# Designing a minibinder for a DUF3010 family protein

The target is a DUF3010 family protein from Alphaproteobacteria.

Target sequence: MIICGVDIKGKEANLAIVSSDSEGNIEHINCATKKLSLHDHEDAASLDALMKAIKAFANENKIDGFAIKSRKATGQLAAGGITFKIEALFQLSGTEVTFVSPPTLAAFTKKSNVATPPQSVKQYQADAYRAAAWKLAKV

Starting binder sequence: SSPAERAADETAWMVDYVEDDLQDDEVTDRRLRRMVRYALRLRGRASGESRRDVERSLRRVRRRLARNRAAQ

The two are predicted to dock like this:
């Protein structure tokens, strides 16, 4: 099973592809595409381009699902509105989306060695990697 | 959930938002000062590892504030 973790910050989605085998071993698939960006959130052509890039990425890399680190939509710690436009494009892309909260990822990191990103994962991809690893460990 | 579990959950959310804010070159001093106040309130309720995480985040936000003010 191949899961792409997604960590949406600002106008970018950081990506990490993780696979599991029939024995449950976890492997990072080091893809050259490590992030996708929304050029102009007020431009329909930019939104359409990102949607197409997400679909192409999923098809090219045989992604079975996206695991997205969730963010709060309201309240004192609410994420920026652009991030939710990007999230919606993943949800509408045609590939299954699962959400995982920061508290759930923090607990997973403390209790499981599979949550430790290998050296091939850039620091800015670390939470994307953890989200994908979490999804694969739950299955 | 227990008060300790709720504080740990809030800590995980706050740490995540601090990481996001510190990667944003345009984050305002007003937003950073709100984070300081939130972190101080949470520190009073957090214990063990969560309290250490809060204190670490607090130091990072204050360092960024000091850098921003020195550049004014």
């Amino acid at each position: 099973m191949i899961i792409c973790g997604v960590d949406i910050k600002g106008k970018e989605a950081n990506l990490a592809i993780v696979s599991s085998d029939s024995e449950g071993n976890i492997e990072h698939i080091n893809c050259a595409t490590k992030k996708l960006s929304l050029h102009d959130h007020e431009d329909a052509a930019s939104l359409d381009a990102l949607m197409k890039a997400i679909k192409a990425f999923a098809n090219e890399n045989k992604i079975d699902g996206f695991a997205i680190k969730s963010r709060k939509a309201t309240g004192q710690l609410a994420a920026g509105g652009i991030t939710f436009k990007i999230e919606a494009l993943f949800q509408l892309s045609g590939t299954e989306v699962t959400f995982v909260s920061p508290p759930t990822l923090a607990a997973f990191t403390k209790k499981s060695n599979v949550a430790t990103p290998p050296q091939s994962v850039k620091q800015y991809q670390a939470d994307a990697y953890r989200a994908a690893a979490w999804k694969l460990a739950k299955v | 959930s227990s008060p300790a579990e709720r504080a740990a959950d809030e800590t995980a959310w706050m740490v995540d938002y601090v990481e996001d804010d510190l990667q944003d070159d345009e984050v305002t001093d007003r937003r950073l000062r709100r984070m300081v106040r939130y972190a101080l309130r949470l520190r009073g309720r957090a214990s063990g590892e969560s309290r250490r995480d809060v204190e670490r985040s607090l130091r990072r936000v204050r360092r960024r504030l000091a850098r921003n003010r020195a550049a004014q």

Nothing here is measured in a lab: the structures and the effect of every mutation are computed predictions.

## The binder's loop and second helix

What happens when aspartate 25, in the loop after the binder's first helix, changes to leucine? The mutation is predicted to improve binding over the starting design. Neither side chain holds a steady contact with the target, so the contacts do not explain the gain. Leu25 is carried forward in the baseline, the best design so far, on which each round builds.

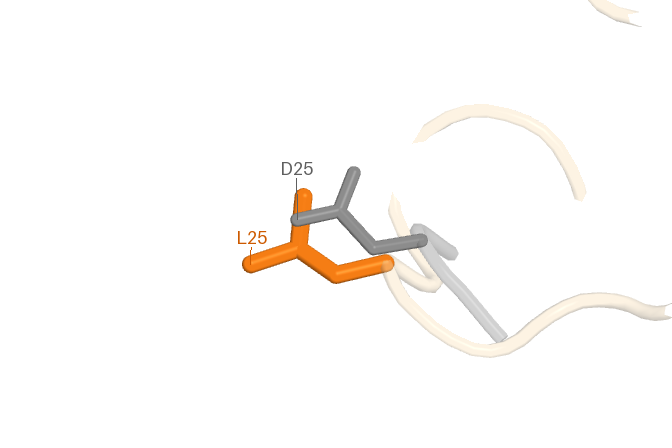
Aspartate 25 to leucine, with the old side chain gray and the new one orange; target residues, blue in the close-ups, are too distant to be drawn here. The close-ups each come from a single predicted structure, whose polar contacts are dashed; the discussion ignores those that don't recur across predictions.

How does the binder take arginine 34 to asparagine, in its second helix? Predicted binding is essentially unchanged. Both side chains only graze the target's Gln76, which suggests that arginine's length and positive charge contribute little here. The baseline keeps Arg34.

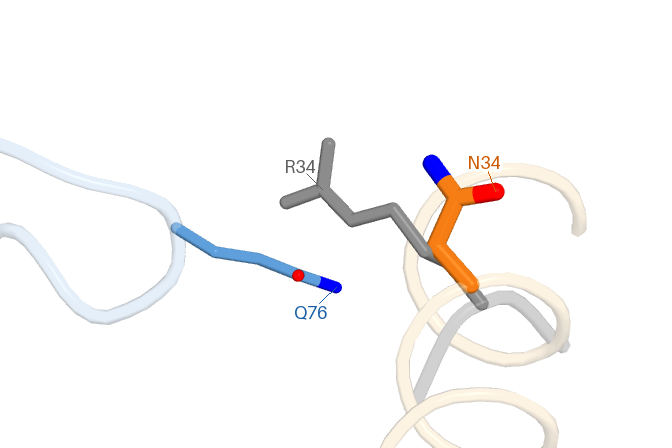
Arginine 34 to asparagine, beside the target's Gln76.

## The face of the first helix and the flanking helices

What comes of pairing tryptophan 13 to phenylalanine with aspartate 20 to tyrosine, both in the first helix? The pair is expected to reduce affinity sharply and is not kept. The binder's Trp13 lies against the target's Ser70, Arg71, Lys72, Pro102 and Pro103, while the smaller phenylalanine loses Ser70 and Arg71. Where Asp20 only brushes the target's Lys9, tyrosine rests against Lys9 and Gly10 and hydrogen-bonds to the Gly10 backbone. The lost packing may outweigh these gains, but the two effects cannot be separated.

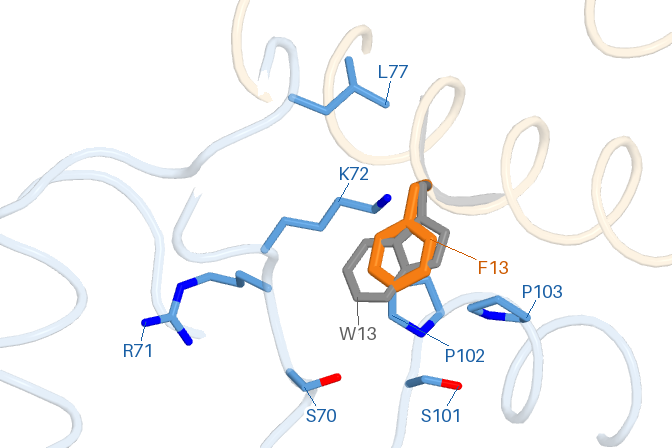
Tryptophan 13 to phenylalanine, among target residues including Ser70, Arg71, Lys72, Pro102 and Pro103.

What does aspartate 16 to threonine do in the same helix? It is predicted to impair binding severely, so Asp16 stays. Aspartate sits against the target's Lys69 and Pro102 and forms a salt bridge with Lys69, despite the like charge of the target's Asp127 nearby. Neutral threonine makes only glancing contacts, probably leaving this site poorly anchored. Other contacts shift too: the binder's Glu19 gains a salt bridge to the target's Lys9, while its Tyr38 and Glu49 lose their packing against the target's Gln76 and Lys110, respectively.

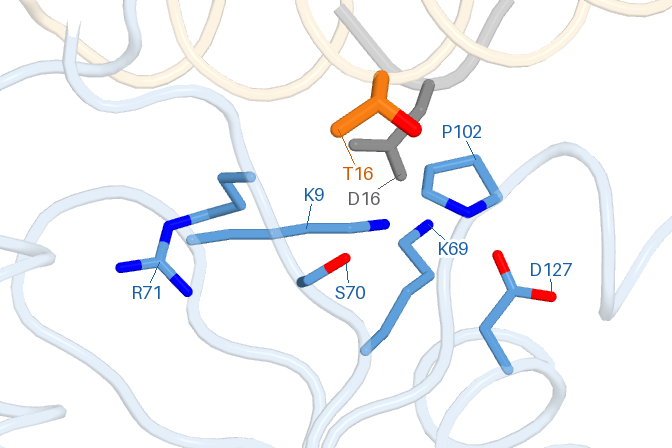
Aspartate 16 to threonine, near the target's Lys69, Pro102 and Asp127.

How do arginine 34 to leucine and glutamate 49 to phenylalanine fare together? They are predicted to diminish binding greatly, and neither is retained. In the second helix, Leu34 settles against the target's Gln76, which arginine only grazed, and the binder's Met35 gains packing with the target's Leu77. In the third helix, Phe49 gives up glutamate's packing and salt bridge with the target's Lys110. That lost charge pair is a plausible cost, although neither mutation is tested alone.

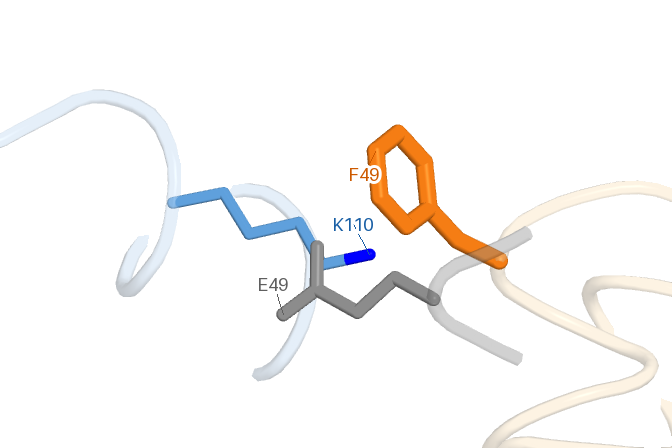
Glutamate 49 to phenylalanine, beside the target's Lys110.

What about aspartate 16 to glutamine? This is expected to reduce affinity, though less than threonine does, and the baseline stands. Glutamine preserves the packing against the target's Lys69 and Pro102 but cannot form the salt bridge. Neither removing the like charge near the target's Asp127 nor a new bridge from the binder's Glu19 to the target's Lys9 makes up for it. Together, the two substitutions suggest that both fit and negative charge matter at position 16.

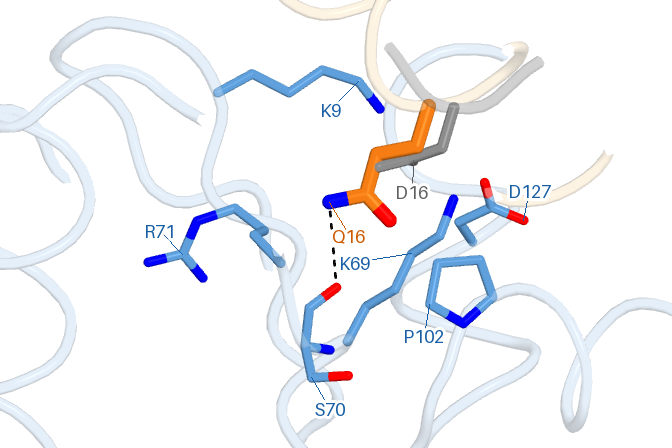
Aspartate 16 to glutamine, near the target's Lys69, Pro102 and Asp127.

What follows from aspartate 9 to glutamate, early in the first helix? Expected affinity stays about level, and Asp9 remains. Both residues rest on the target's Pro103 and carry the same charge, so the extra methylene group seems to be tolerated without adding anything.

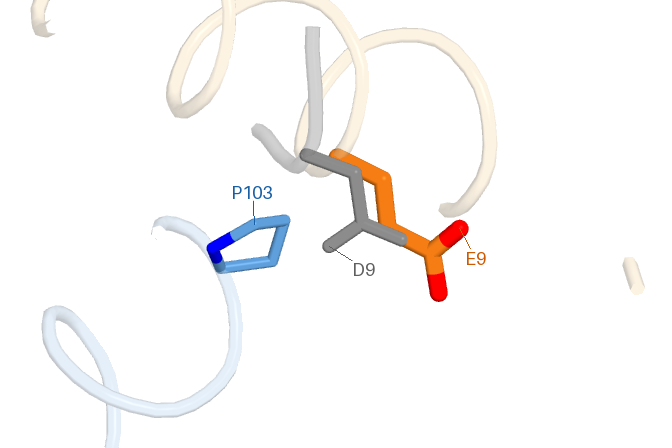
Aspartate 9 to glutamate, beside the target's Pro103.

How does the design respond to aspartate 16 to tyrosine along with glutamate 49 to arginine? The combination is predicted to impair binding severely and is set aside. No reliable bound arrangement emerges, so the new contacts are unknown. The mutations remove the acidic partners of the target's Lys69 and Lys110, and arginine could repel the latter, but the loss cannot be assigned to either one.

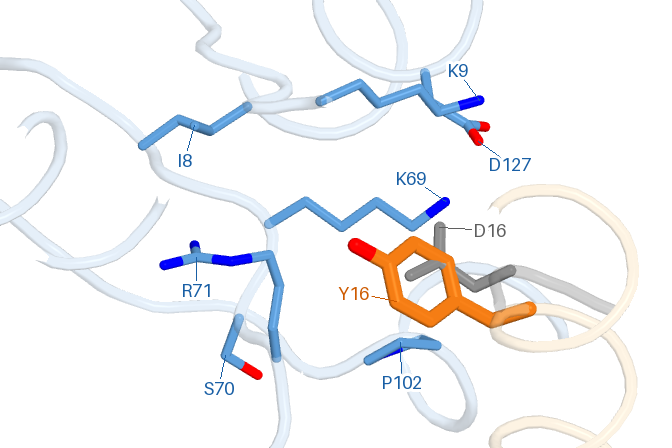
Aspartate 16 to tyrosine, with target residues including Lys9, Lys69, Pro102 and Asp127.

## Around the rim of the interface

What is the effect of glutamine 23 to lysine, at the end of the first helix, with methionine 35 to glutamate in the second? A large drop in affinity is expected, and both are discarded. In the baseline, Gln23 lightly touches the target's Lys9, and Met35 its Leu77. The variant cannot be placed on the target with confidence. Lysine beside lysine, or a charge beside a nonpolar leucine, could each be unfavorable.

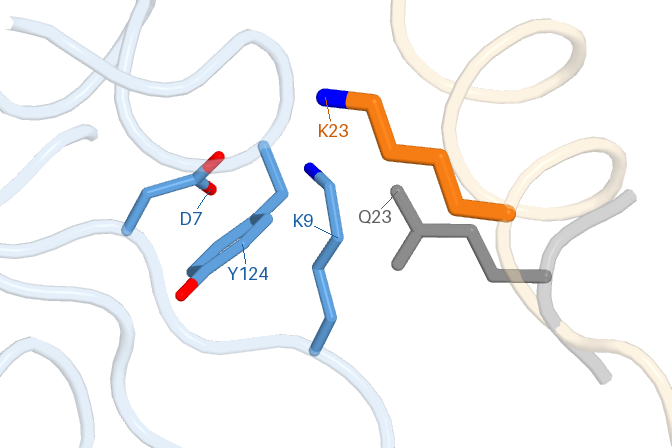
Glutamine 23 to lysine, near the target's Asp7, Lys9 and Tyr124.

Where does glutamate 10 to aspartate, in the first helix, lead? It is predicted to boost binding, and Asp10 joins Leu25 in the baseline. The mutation shortens the side chain while keeping its charge. Neither version touches the target steadily, so the contacts leave this gain unexplained.

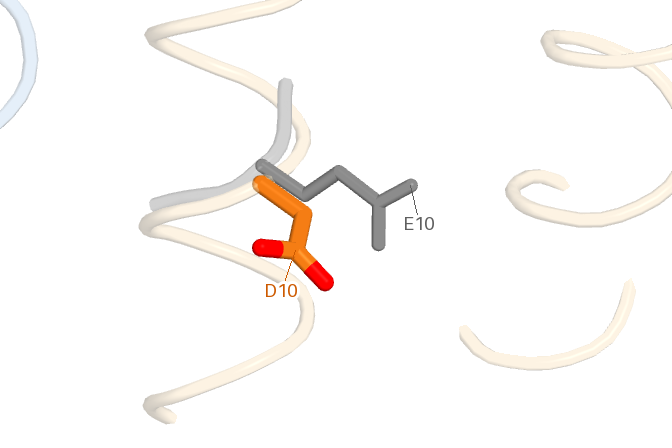
Glutamate 10 to aspartate, with no target residue close enough to be drawn.

And aspartate 9 to leucine, one position earlier? This mutation is predicted to diminish binding greatly and is dropped. Leucine rests on the target's Pro103 just as aspartate does, so the contacts offer no clear reason. Since glutamate is tolerated, the position may favor an acidic or at least polar side chain, even next to a nonpolar proline ring.

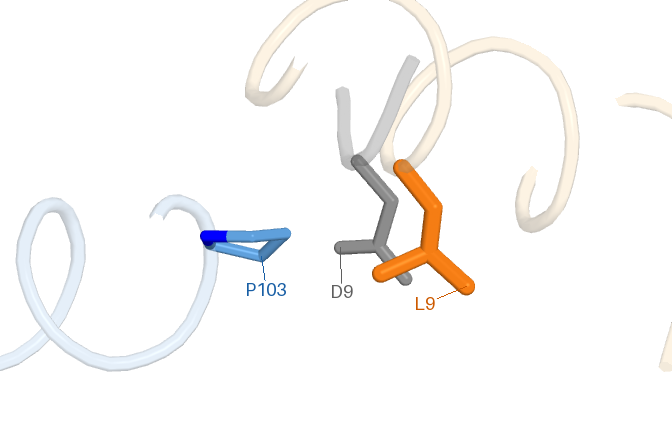
Aspartate 9 to leucine, beside the target's Pro103.

What if aspartate 9 to leucine comes with glutamate 49 to aspartate? Predicted binding is again heavily impaired, and the baseline holds. Leu9 still meets the target's Pro103, while the shorter Asp49 loses steady contact with the target's Lys110. The binder's Tyr17 gains a hydrogen bond to the backbone of the target's Leu77, and its Met35 gains packing there. Because Leu9 alone already brings a large predicted loss, this round says little about the value of Glu49.

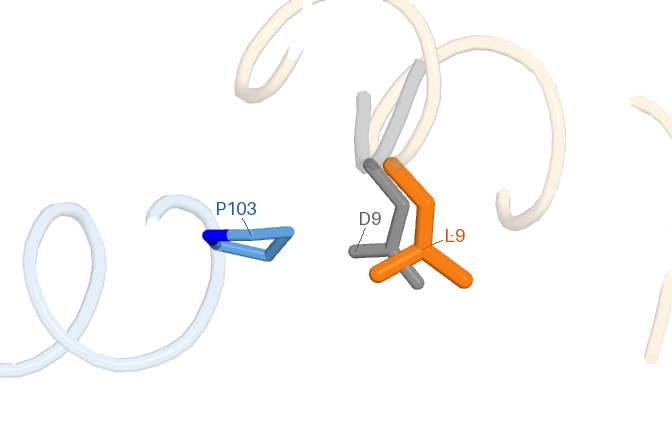
Aspartate 9 to leucine in the double mutant, beside the target's Pro103.

## Along the first helix

How does tyrosine 17 to phenylalanine work with glutamine 23 to aspartate? The pair leaves expected affinity about the same and is not adopted. Phenylalanine lies against the target's Leu77 as tyrosine does, without the hydroxyl group. Asp23 turns a faint contact with the target's Lys9 into a salt bridge, but the binder's Glu19 now sits near the like-charged target residue Asp127. These changes may offset each other, and a new salt bridge evidently does not guarantee a predicted gain.

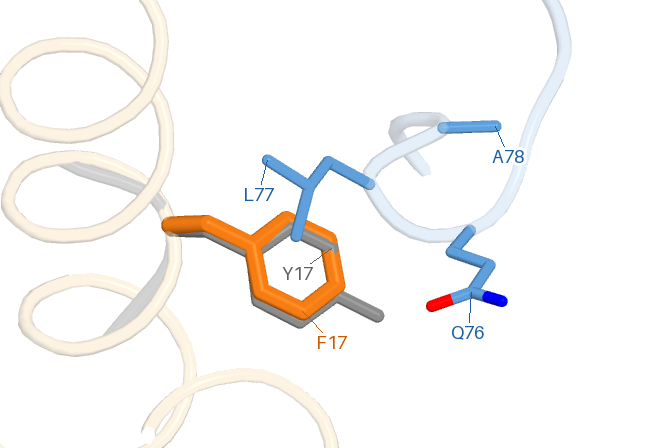
Tyrosine 17 to phenylalanine, near the target's Gln76, Leu77 and Ala78.

What results from alanine 12 to valine plus tryptophan 13 to methionine? Together they are expected to reduce affinity steeply, so neither is carried forward. Valine extends alanine's contact with the target's Pro103 to Pro102 and Ala106, while methionine loses tryptophan's contacts with the target's Ser70 and Arg71. Hydrogen bonds appear to the target's backbone at Lys72 and Ala78, but the binder's Glu49 loses its salt bridge to the target's Lys110. A flexible chain may be a poor substitute for a broad ring, though valine could share the blame.

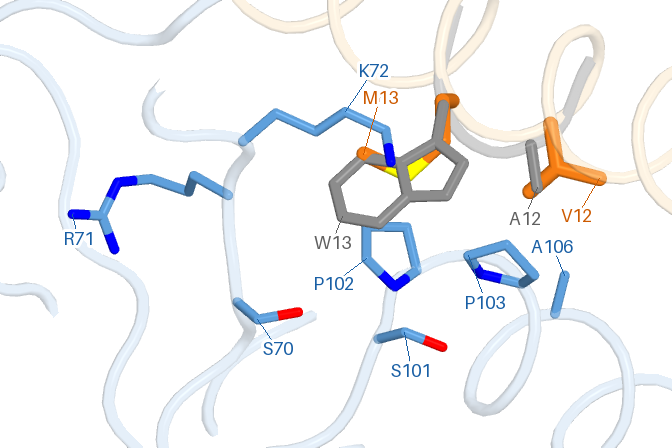
Tryptophan 13 to methionine and alanine 12 to valine, among target residues including Ser70, Arg71, Pro102, Pro103 and Ala106.

What does tyrosine 17 to glutamine bring? Little change in binding is predicted, and the baseline keeps Tyr17. Glutamine maintains contact with the target's Leu77 and adds Ala79. The binder's Ala12, Trp13 and Met14 pick up contacts with the target's Pro102, Ser101 and Leu77, respectively, while its Asp20 loses a salt bridge that the baseline makes with the target's Lys9. An aromatic ring appears unnecessary at position 17.

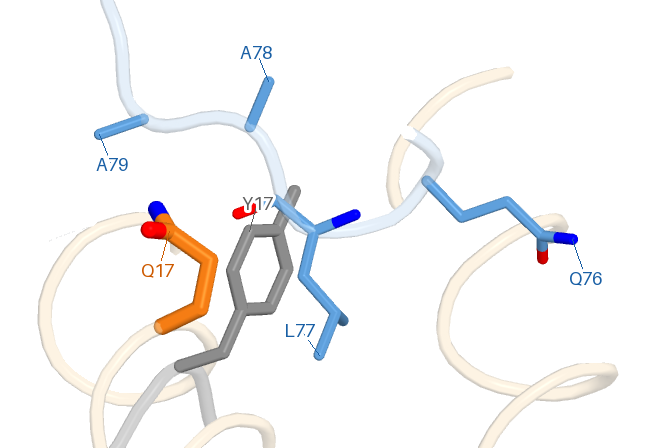
Tyrosine 17 to glutamine, near the target's Gln76, Leu77, Ala78 and Ala79.

How does tryptophan 13 to asparagine fare? It is predicted to impair binding severely, with no dependable bound arrangement, and Trp13 stays. This mutation isolates position 13. A small polar side chain probably cannot replace the ring system that spans the target's loop at Ser70 to Lys72 and its helix at Pro102 and Pro103.

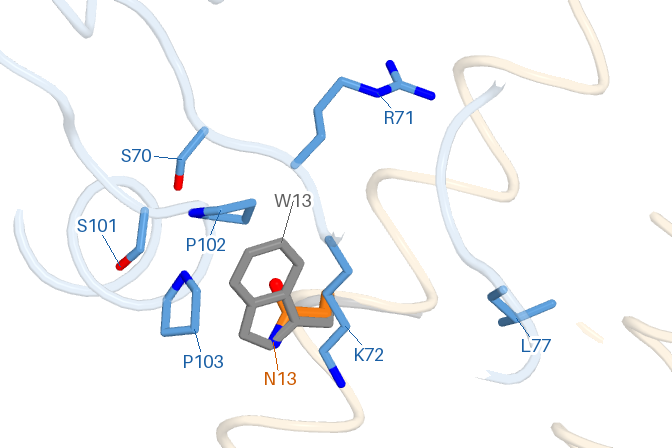
Tryptophan 13 to asparagine, with target residues including Ser70, Arg71, Lys72, Pro102 and Pro103.

What happens with alanine 7 to isoleucine and tryptophan 13 to tyrosine? This pair is predicted to diminish binding greatly and is left behind. Position 7 has no steady target contact either way. Like phenylalanine and methionine, tyrosine keeps the target's Lys72, Pro102 and Pro103 but misses Ser70 and Arg71. The binder's Tyr17 gains a hydrogen bond to the backbone of the target's Leu77. The recurring pattern points to tryptophan's reach, although an effect of Ile7 cannot be excluded.

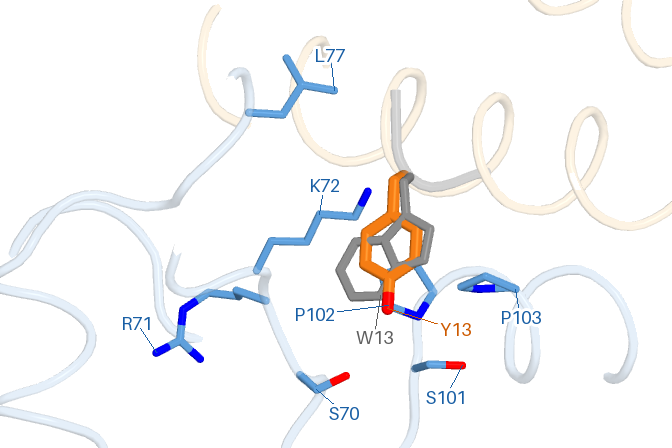
Tryptophan 13 to tyrosine, among target residues including Ser70, Arg71, Lys72, Pro102 and Pro103.

How does tyrosine 17 to valine combine with glutamine 23 to aspartate? The pair is expected to enhance affinity, and both enter the baseline. Valine keeps tyrosine's contact with the target's Leu77, and Asp23 again replaces a faint touch with a salt bridge to the target's Lys9. In the binder's second helix, Arg31 gains a hydrogen bond to the backbone of the target's Gln76, and Met35 settles against Leu77. Since Asp23 with Phe17 gives no predicted gain, valine seems to matter, perhaps by leaving room for the second helix. Whether it needs Asp23 is untested.

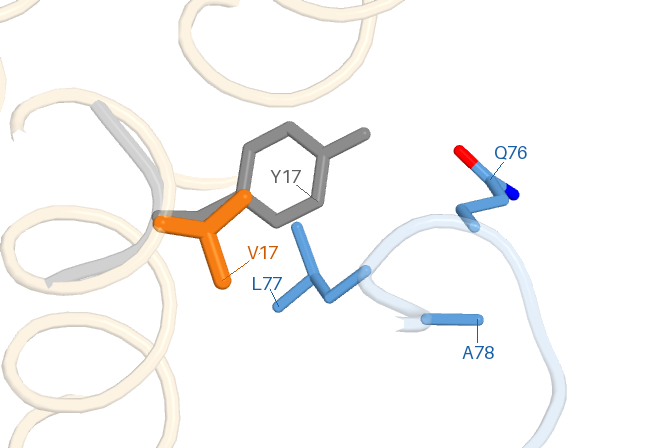
Tyrosine 17 to valine, near the target's Gln76, Leu77 and Ala78.

## What this target wants from a binder

The best design combines glutamate 10 to aspartate, tyrosine 17 to valine, glutamine 23 to aspartate and aspartate 25 to leucine. It is predicted to bind far better than the starting design, with a confidently modelled interface.

Final binder sequence: SSPAERAADDTAWMVDVVEDDLDDLEVTDRRLRRMVRYALRLRGRASGESRRDVERSLRRVRRRLARNRAAQ

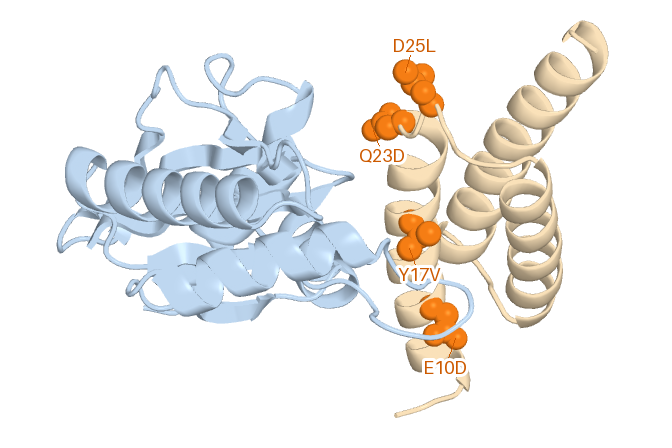
The final complex, with the target pale blue, the binder pale orange and the side chains that differ from the start shown as orange spheres.

The predictions favor a first helix anchored by tryptophan at position 13, reaching from the target's Ser70 to Lys72 loop across to Pro102 and Pro103, and by aspartate at 16, paired with the target's Lys69. Beside the target's Pro103, they favor an acidic residue at binder position 9, with alanine retained at 12. The binder's Asp20 and Asp23 both pair with the target's Lys9.

At the target's Gln76 and Leu77, the favored arrangement is a compact valine at binder position 17, supported by Arg31, Met35 and Tyr38. The binder's Asp10 and Leu25 are favored for reasons the contacts do not reveal. Its Glu49 is retained, but is never mutated alone and no longer pairs with the target's Lys110 in the final model, so its role is uncertain.

The predictions argue against smaller side chains at binder position 13, neutral ones at 16 and leucine at 9. More tentatively, since the evidence comes from paired mutations, they also disfavor positive charges facing the target's lysines and a charge at binder position 35, beside the target's Leu77.